Student: An arginine at the end of a helix stands out in this site, on an antibiotic biosynthesis monooxygenase from the Cyanobacteriota/Melainabacteria group. The binder is a nanobody.

Target sequence: MSSSNGKPLCLIVKVKAVPGKELELKEVLTRMIEPTRQEPGCIAYQLYANEKSDTFFFYELWETAAHLDAHGKTEHYQRLVKERVGLVADGGENTRLEEVLV

Starting nanobody: QVQLVESGGGLVQSGDSLRLSCTASGRISSFLLMGWYRQAPGKRRELVADIMDDGSTDYADSVKGRFTISRDNTKDTVYLQMNSLKPEDTAVYYCNAPKRYSLPDYWGKGTQVTVSS

Structure prediction before any mutation:
């Protein structure tokens, strides 16, 4: 669930663009990368696109749940929330992951 | 699933006041940001005001000093107090609640505000 076992929090965040807004959404999402990587507790923050470039994926790794909560209150997160109005379609999701160990 | 229902719109004269309400079917305390947008015919939907869960607010320049946004988490309701209304404030007003990260926003169906000269 959280980092109760001492492991970082791992997330995949899927964001689907409204048709015709793909480039605008990509620009909005790209602006998140550098400021987020500077946040305390951000271990990884990577942005990917599918082959059609209409769906985007963040891979995120955070030290603790508290760090992820703080991420949601940053100025750059608030900018994202405002700038993405009208750009994001249904079909996205936030998926919490656990590492599969061998 | 959260539904947002706006109320309080209507036809008023220039200089009048209106108070809009947006009631959520779920707890609004789970939303970092809630806001009001408006759309006049032939124009893009624009931000009017928003409010964070910590109470901090932001306003469009065109409404600063006349409009006040507030939220009451115990009633799961966000308010927009609109004073000194002008004909250019005529629009459909929409309540908005974006979720964390990438999920699509919740939008109300809108309430019409018409300000006659």
């Amino acid at each position: 669930m959280s980092s109760s076992n001492g492991k970082p929090l791992c997330l995949i965040v899927k964001v689907k663009a409204v048709p015709g807004k793909e480039l605008e959404l990509k620009e909005v999402l790209t602006r998140m990368i550098e400021p987020t990587r500077q946040e305390p507790g951000c271990i990884a923050y990577q942005l990917y696109a599918n082959e059609k470039s209409d769906t985007f994926f963040f891979y995120e790794l955070w030290e603790t749940a508290a760090h992820l909560d703080a991420h949601g209150k940053t100025e750059h997160y608030q900018r994202l929330v405002k700038e993405r109005v009208g750009l994001v379609a249904d079909g996205g999701e936030n998926t919490r992951l656990e590492e599969v160990l061998v | 699933q959260v539904q947002l229902v706006e109320s309080g719109g209507g036809l008023v004269q220039s200089g009048d006041s209106l108070r809009l309400s947006c009631t959520a079917s779920g707890r609004i305390s789970s939303f970092l940001l809630m806001g009001w947008y408006r759309q006049a015919p032939g124009k893009r939907r624009e931000l009017v005001a928003d409010i964070m869960d910590d109470g901090s607010t932001d306003y469009a320049d065109s409404v600063k000093g006349r409009f006040t946004i507030s939220r009451d988490n115990t009633k799961d309701t966000v308010y927009l107090q609109m004073n000194s209304l002008k004909p250019e404030d005529t629009a459909v007003y929409y309540c908005n609640a974006p979720k964390r990260y990438s999920l699509p926003d919740y939008w109300g169906k809108g309430t019409q505000v018409t300000v006659s000269s």

How do they meet?

Tutor: Every structure and binding effect here is a computed prediction, with nothing measured. The arginine is the target's R84, and the nanobody's CDR3 lies against it, while CDR1, CDR2 and the framework meet the target from K73 to V85. Numbering runs sequentially along each chain, without an antibody scheme. Substitutions are always in the nanobody, and each round starts from the parent sequence, the best design so far.

Student: The first round is D105E, in CDR3, where the aspartate forms a salt bridge with the target's R84. What happens?

Tutor: The variant is predicted to bind worse, so D105 stays. The model cannot place it reliably, which leaves no contacts to explain why.

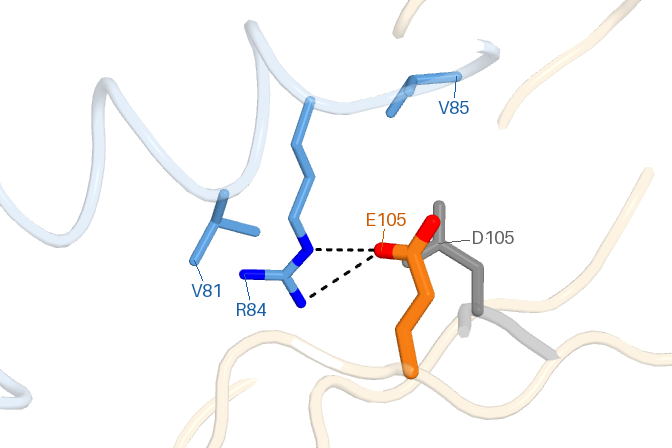
D105E beside the target's V81, R84 and V85, with the old side chain gray, the new one orange and target residues blue. In every panel, a dashed line is a polar contact in that particular model; only those that persist from model to model count as bonds in the text.

Student: What about Y101L? This CDR3 tyrosine touches the target's V13 and Y77, hydrogen-bonds to E60, and reaches R84 through its backbone.

Tutor: The modelled interface improves, and L101 enters the parent sequence. Leucine settles among the target's V15, L29, F58, L80 and R84. That mostly hydrophobic pocket probably suits a purely nonpolar side chain.

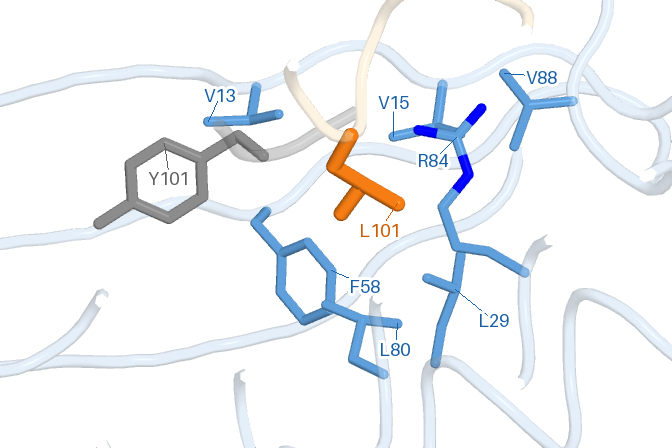
Y101L among the target's V13, V15, L29, F58, L80 and R84.

Student: Next come P98A, S102D and L103P together, all in CDR3. P98 rests against the target's V81 and R84. S102 touches G92 and E93 and hydrogen-bonds to N94, while the backbone of L103 bonds to R84.

Tutor: This combination is predicted to strengthen binding, and all three carry forward. The pose shifts. A98 only grazes its old partners, D102 takes over the backbone bond to R84, and P103 lies against the target's V13, G92 and E93. The nanobody's L101 leaves its pocket for L68, G72 and Y77, and its R100 now reaches G72 and K73. The loop may fit better this way, but no single substitution can take the credit.

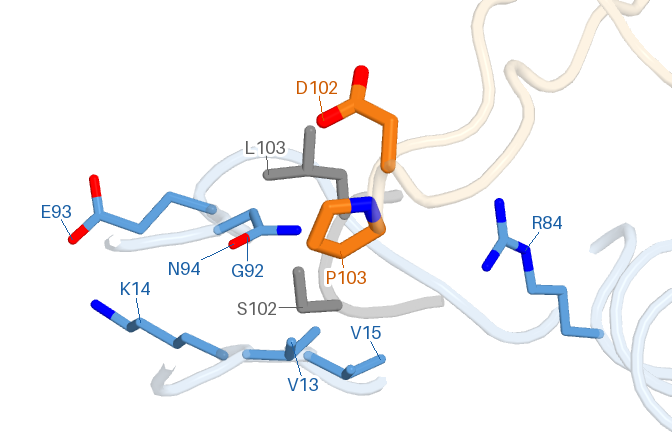
L103P and S102D, with the old binder laid onto the new pose, near the target's V13, R84, G92, E93 and N94.

Student: And L101F? Besides touching the target's L68, G72 and Y77, leucine now makes backbone hydrogen bonds to Y77 and N94.

Tutor: Predicted binding is about the same, so L101 remains. Phenylalanine keeps those contacts, although the nanobody's R100 loses the target's K73. There seems to be room for a ring but no reward for it.

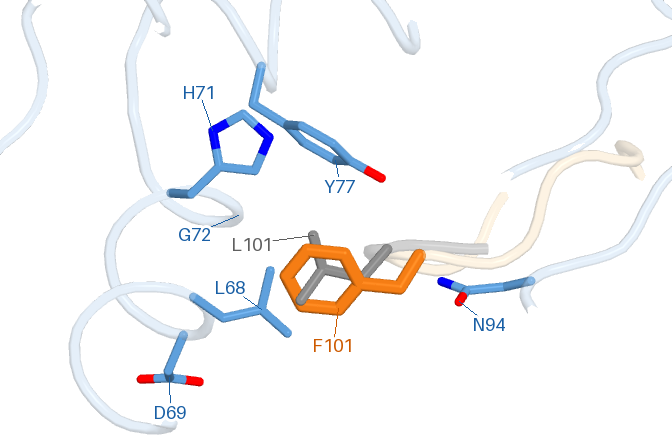
L101F near the target's L68, G72, Y77 and N94.

Student: Now take L101Y, P103L and P104V at once. L101 sits by the target's L68, G72 and Y77, P103 by V13, G92 and E93, and P104 by G92.

Tutor: The modelled interface deteriorates sharply, and none is kept. Y101 moves to the target's D69 and loses the backbone bond to Y77. L103 reaches V13, V15, L80 and R84, while V104 makes only glancing contact. Removing both prolines may loosen the loop, though this round cannot separate the causes.

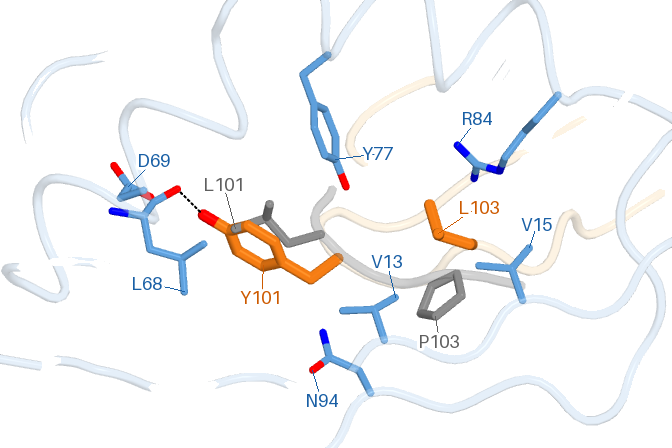
P103L and L101Y near the target's V13, V15, D69, Y77, R84 and N94.

Student: What does L101Y do alone, in that same spot by the target's L68, G72 and Y77?

Tutor: It is expected to hurt, though less than the triple substitution, and is dropped. Tyrosine still touches G72 and Y77 but loses L68 and the backbone bond to Y77. Since phenylalanine is tolerated, the hydroxyl is the likely problem, through either its polarity or its extra length.

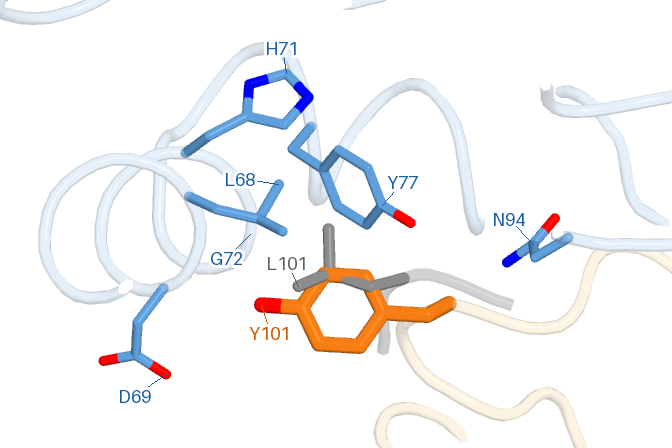
L101Y near the target's L68, D69, G72 and Y77.

Student: How about P104R, where proline touches only the target's G92?

Tutor: The design is more likely to bind, by the model, and R104 joins the parent sequence. It keeps G92 and adds a backbone hydrogen bond to the target's R84, which the nanobody's D105 now also rests against. Proline has no amide hydrogen and restricts the backbone, so the gain may owe more to removing it than to adding a charge.

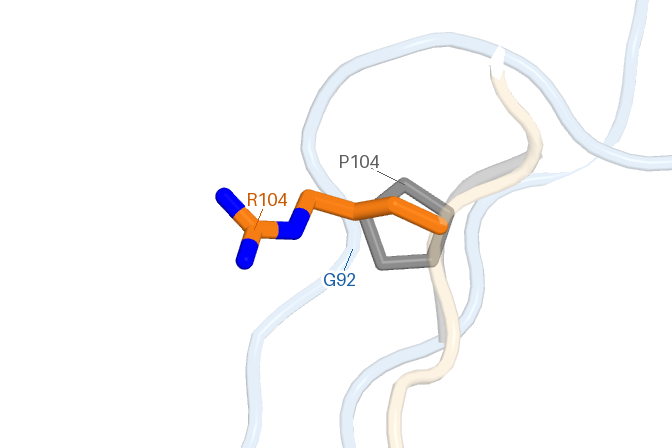
P104R beside the target's G92.

Student: In CDR1, L32 lies against the target's Y77, Q78 and V81. What comes of L32Y?

Tutor: The modelled interface is essentially unchanged, and leucine stays. Tyrosine meets the same residues, so its ring and hydroxyl apparently add nothing useful.

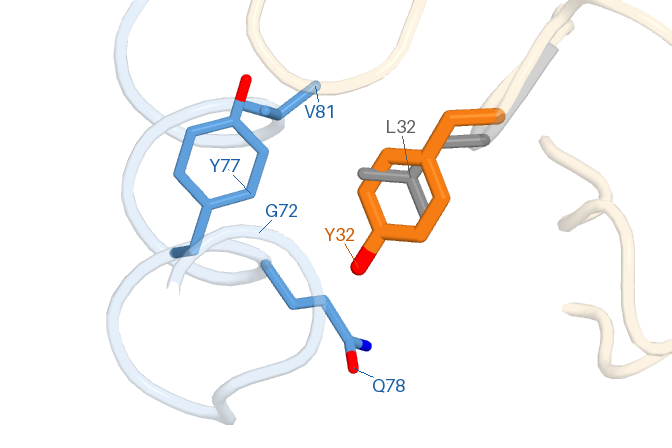
L32Y near the target's G72, Y77, Q78 and V81.

Student: And D102E? The aspartate holds the target's R84 by a backbone hydrogen bond.

Tutor: It is expected neither to help nor to hurt, so D102 remains. Glutamate keeps the bond, although the nanobody's R104 and D105 lose some packing. Side-chain length probably matters little where the backbone makes the contact.

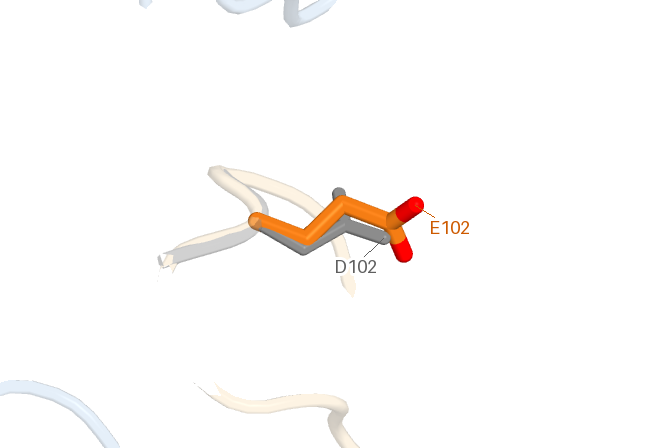
D102E, with no target residue close enough to be drawn.

Student: This round combines K99T, L101R and P103H in CDR3. K99 just brushes the target's Y77, L101 covers L68, G72 and Y77, and P103 meets V13, G92 and E93.

Tutor: The variant is predicted to bind far worse and is set aside. T99 remains peripheral. R101 keeps L68 but loses G72 and Y77, and comes near the target's R96, another positive charge. H103 gives up G92 and E93 for V15, Y77 and a hydrogen bond to R84. Repulsion and a displaced loop are both plausible, but neither is isolated.

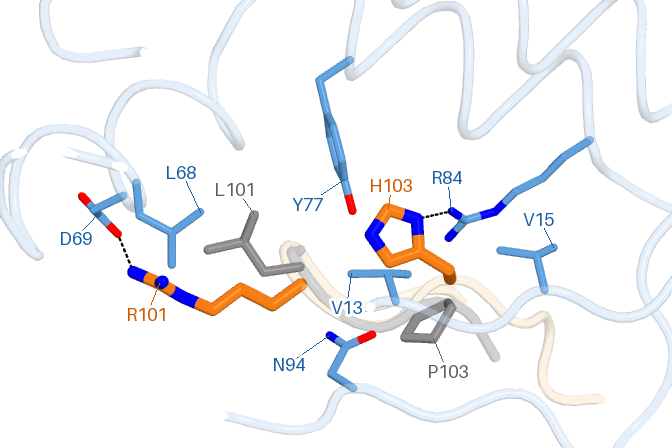
P103H and L101R near the target's V13, V15, L68, Y77 and R84.

Student: What about D105S? Aspartate now lies against the target's R84 and V88, still with its salt bridge to R84.

Tutor: Predicted binding hardly changes, and the parent sequence keeps D105. Serine only skims the target's V88 and D90, and both the salt bridge and the backbone bond from R104 disappear. The bridge therefore seems dispensable in this parent, and simply losing it may not explain the earlier glutamate result.

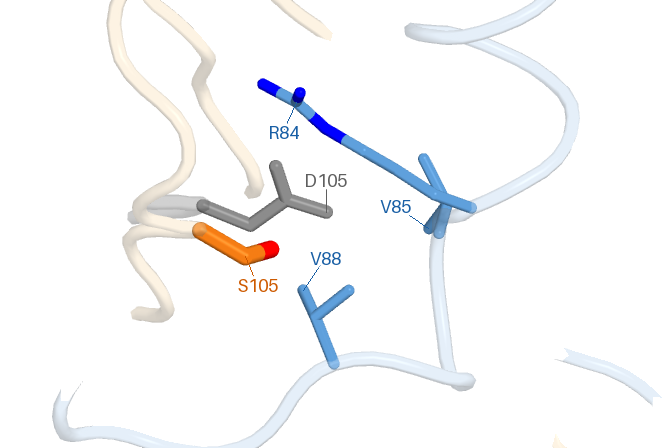
D105S near the target's R84, V85 and V88.

Student: Then P103W, replacing the proline that meets the target's V13, G92 and E93?

Tutor: It is predicted to weaken binding, so proline stays. Tryptophan reaches into the target's pocket of V13, V15, L29, F58 and L80, but leaves G92 and E93. Next door, R104 loses R84 and G92 and bonds to G91 instead. Filling the pocket apparently does not repay rearranging the loop.

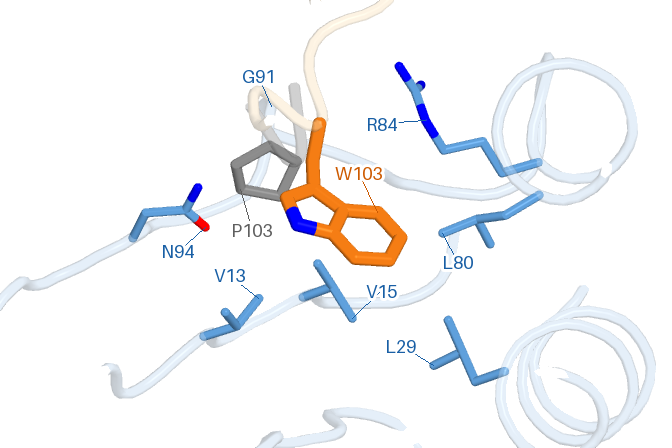
P103W among the target's V13, V15, L29, L80, R84 and G91.

Student: What does L101S do to leucine's place against the target's L68, G72 and Y77?

Tutor: The design is much less likely to bind, by the model, and L101 is retained. Serine keeps only the backbone bond to the target's N94. It is probably too small and polar to cover this patch.

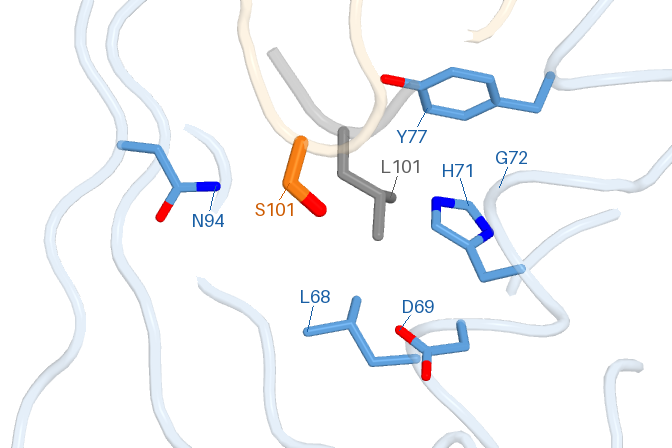
L101S near the target's L68, G72, Y77 and N94.

Student: Over in CDR2, M52 rests against the target's Q78 and K82. How does M52F fare?

Tutor: It is expected to help, and F52 enters the parent sequence. The partners are unchanged, so the contacts alone do not explain the gain. A rigid, flat ring may cover the aliphatic parts of those side chains better than flexible methionine.

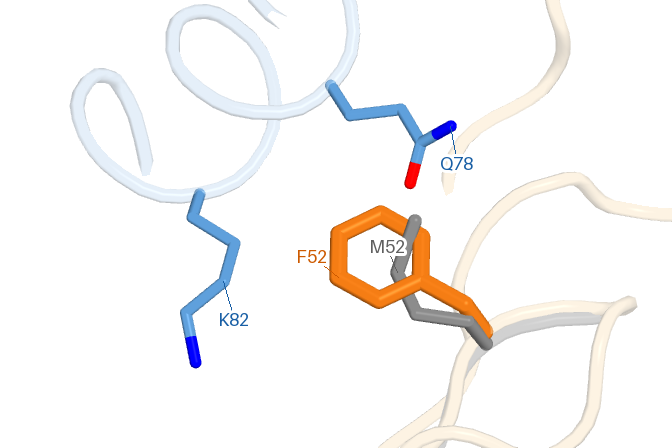
M52F beside the target's Q78 and K82.

Student: And P103N, at the proline against the target's V13, G92 and E93?

Tutor: The modelled interface deteriorates badly, so P103 stays. Asparagine touches the target's V15 and hydrogen-bonds to the backbone of K14, but loses proline's partners. The nanobody's R104 again lets go of R84 and G92. A polar group by these valines, together with a freer backbone, probably costs more than the new bond gives.

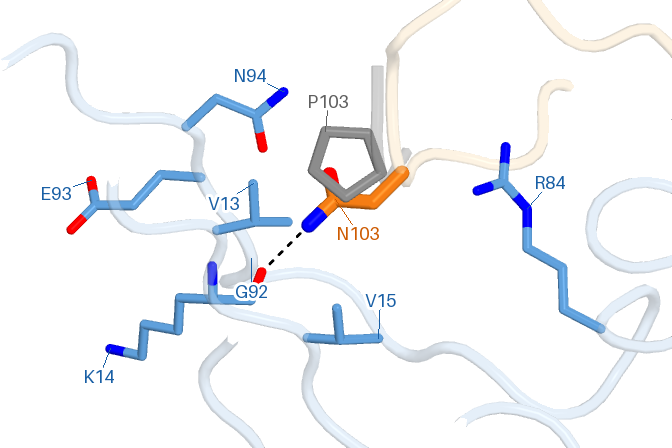
P103N near the target's V13, K14, V15, G92 and E93.

Student: What about L101F with F52 in place? Leucine still touches the target's L68, G72 and Y77.

Tutor: The variant is predicted to bind about as well as the parent sequence, which stands. The ring keeps L68, G72 and the backbone bonds, but no longer lies against Y77. Phenylalanine again looks like an acceptable nonpolar alternative.

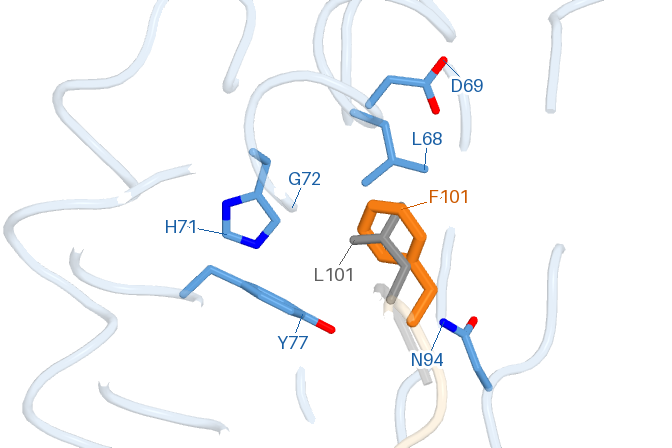
L101F beside the target's L68, H71, G72 and Y77.

Student: And P103V, at that same contact with the target's V13, G92 and E93?

Tutor: It is predicted to bind worse and is not kept. Valine preserves all of proline's partners and adds V15, yet the nanobody's R104 loses R84 and G92. This suggests that proline shapes the loop for its neighbor, which similar packing cannot replace.

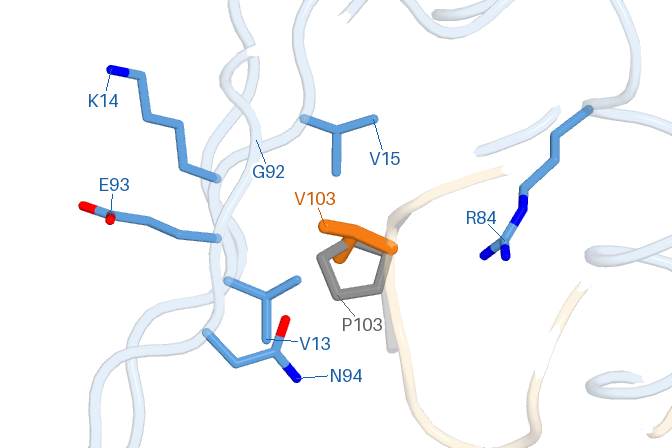
P103V near the target's V13, V15, R84, G92 and E93.

Student: Which design comes out best overall?

Tutor: It carries M52F, P98A, Y101L, S102D, L103P and P104R. It is predicted to bind far better than the start, and the model is confident in its interface.

Final nanobody: QVQLVESGGGLVQSGDSLRLSCTASGRISSFLLMGWYRQAPGKRRELVADIFDDGSTDYADSVKGRFTISRDNTKDTVYLQMNSLKPEDTAVYYCNAAKRLDPRDYWGKGTQVTVSS

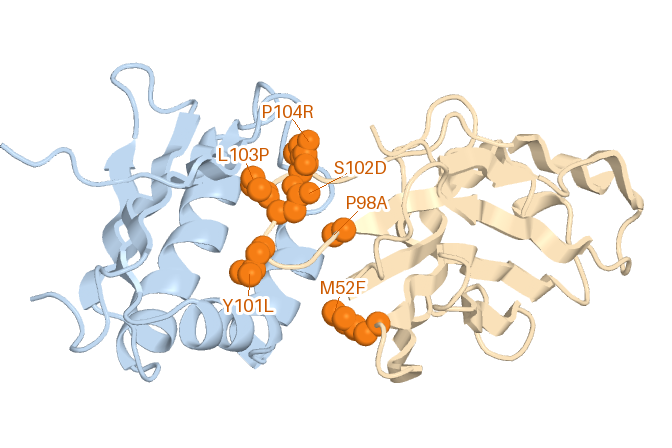
The whole final complex, with the target pale blue, the binder pale orange and side chains that differ from the start as orange spheres.

Student: So what does this target want from a binder?

Tutor: The predictions favor a CDR3 with leucine or phenylalanine at 101, against the target's L68 and G72, and proline at 103, against V13, G92 and E93. Arginine is preferred to proline at 104, and the backbones of 102 and 104 hydrogen-bond to the target's R84. In CDR2, they favor phenylalanine at 52, over Q78 and K82.

The nanobody's D50 and D58 pair with the target's K82, its L33 covers V81, and its Y37 and W107 cover V85, though none of these is varied. Position 32 accepts tyrosine, 102 glutamate and 105 serine.

The predictions argue against serine or tyrosine at 101, against replacing P103 even to gain contacts, and, on the starting design, against glutamate at 105.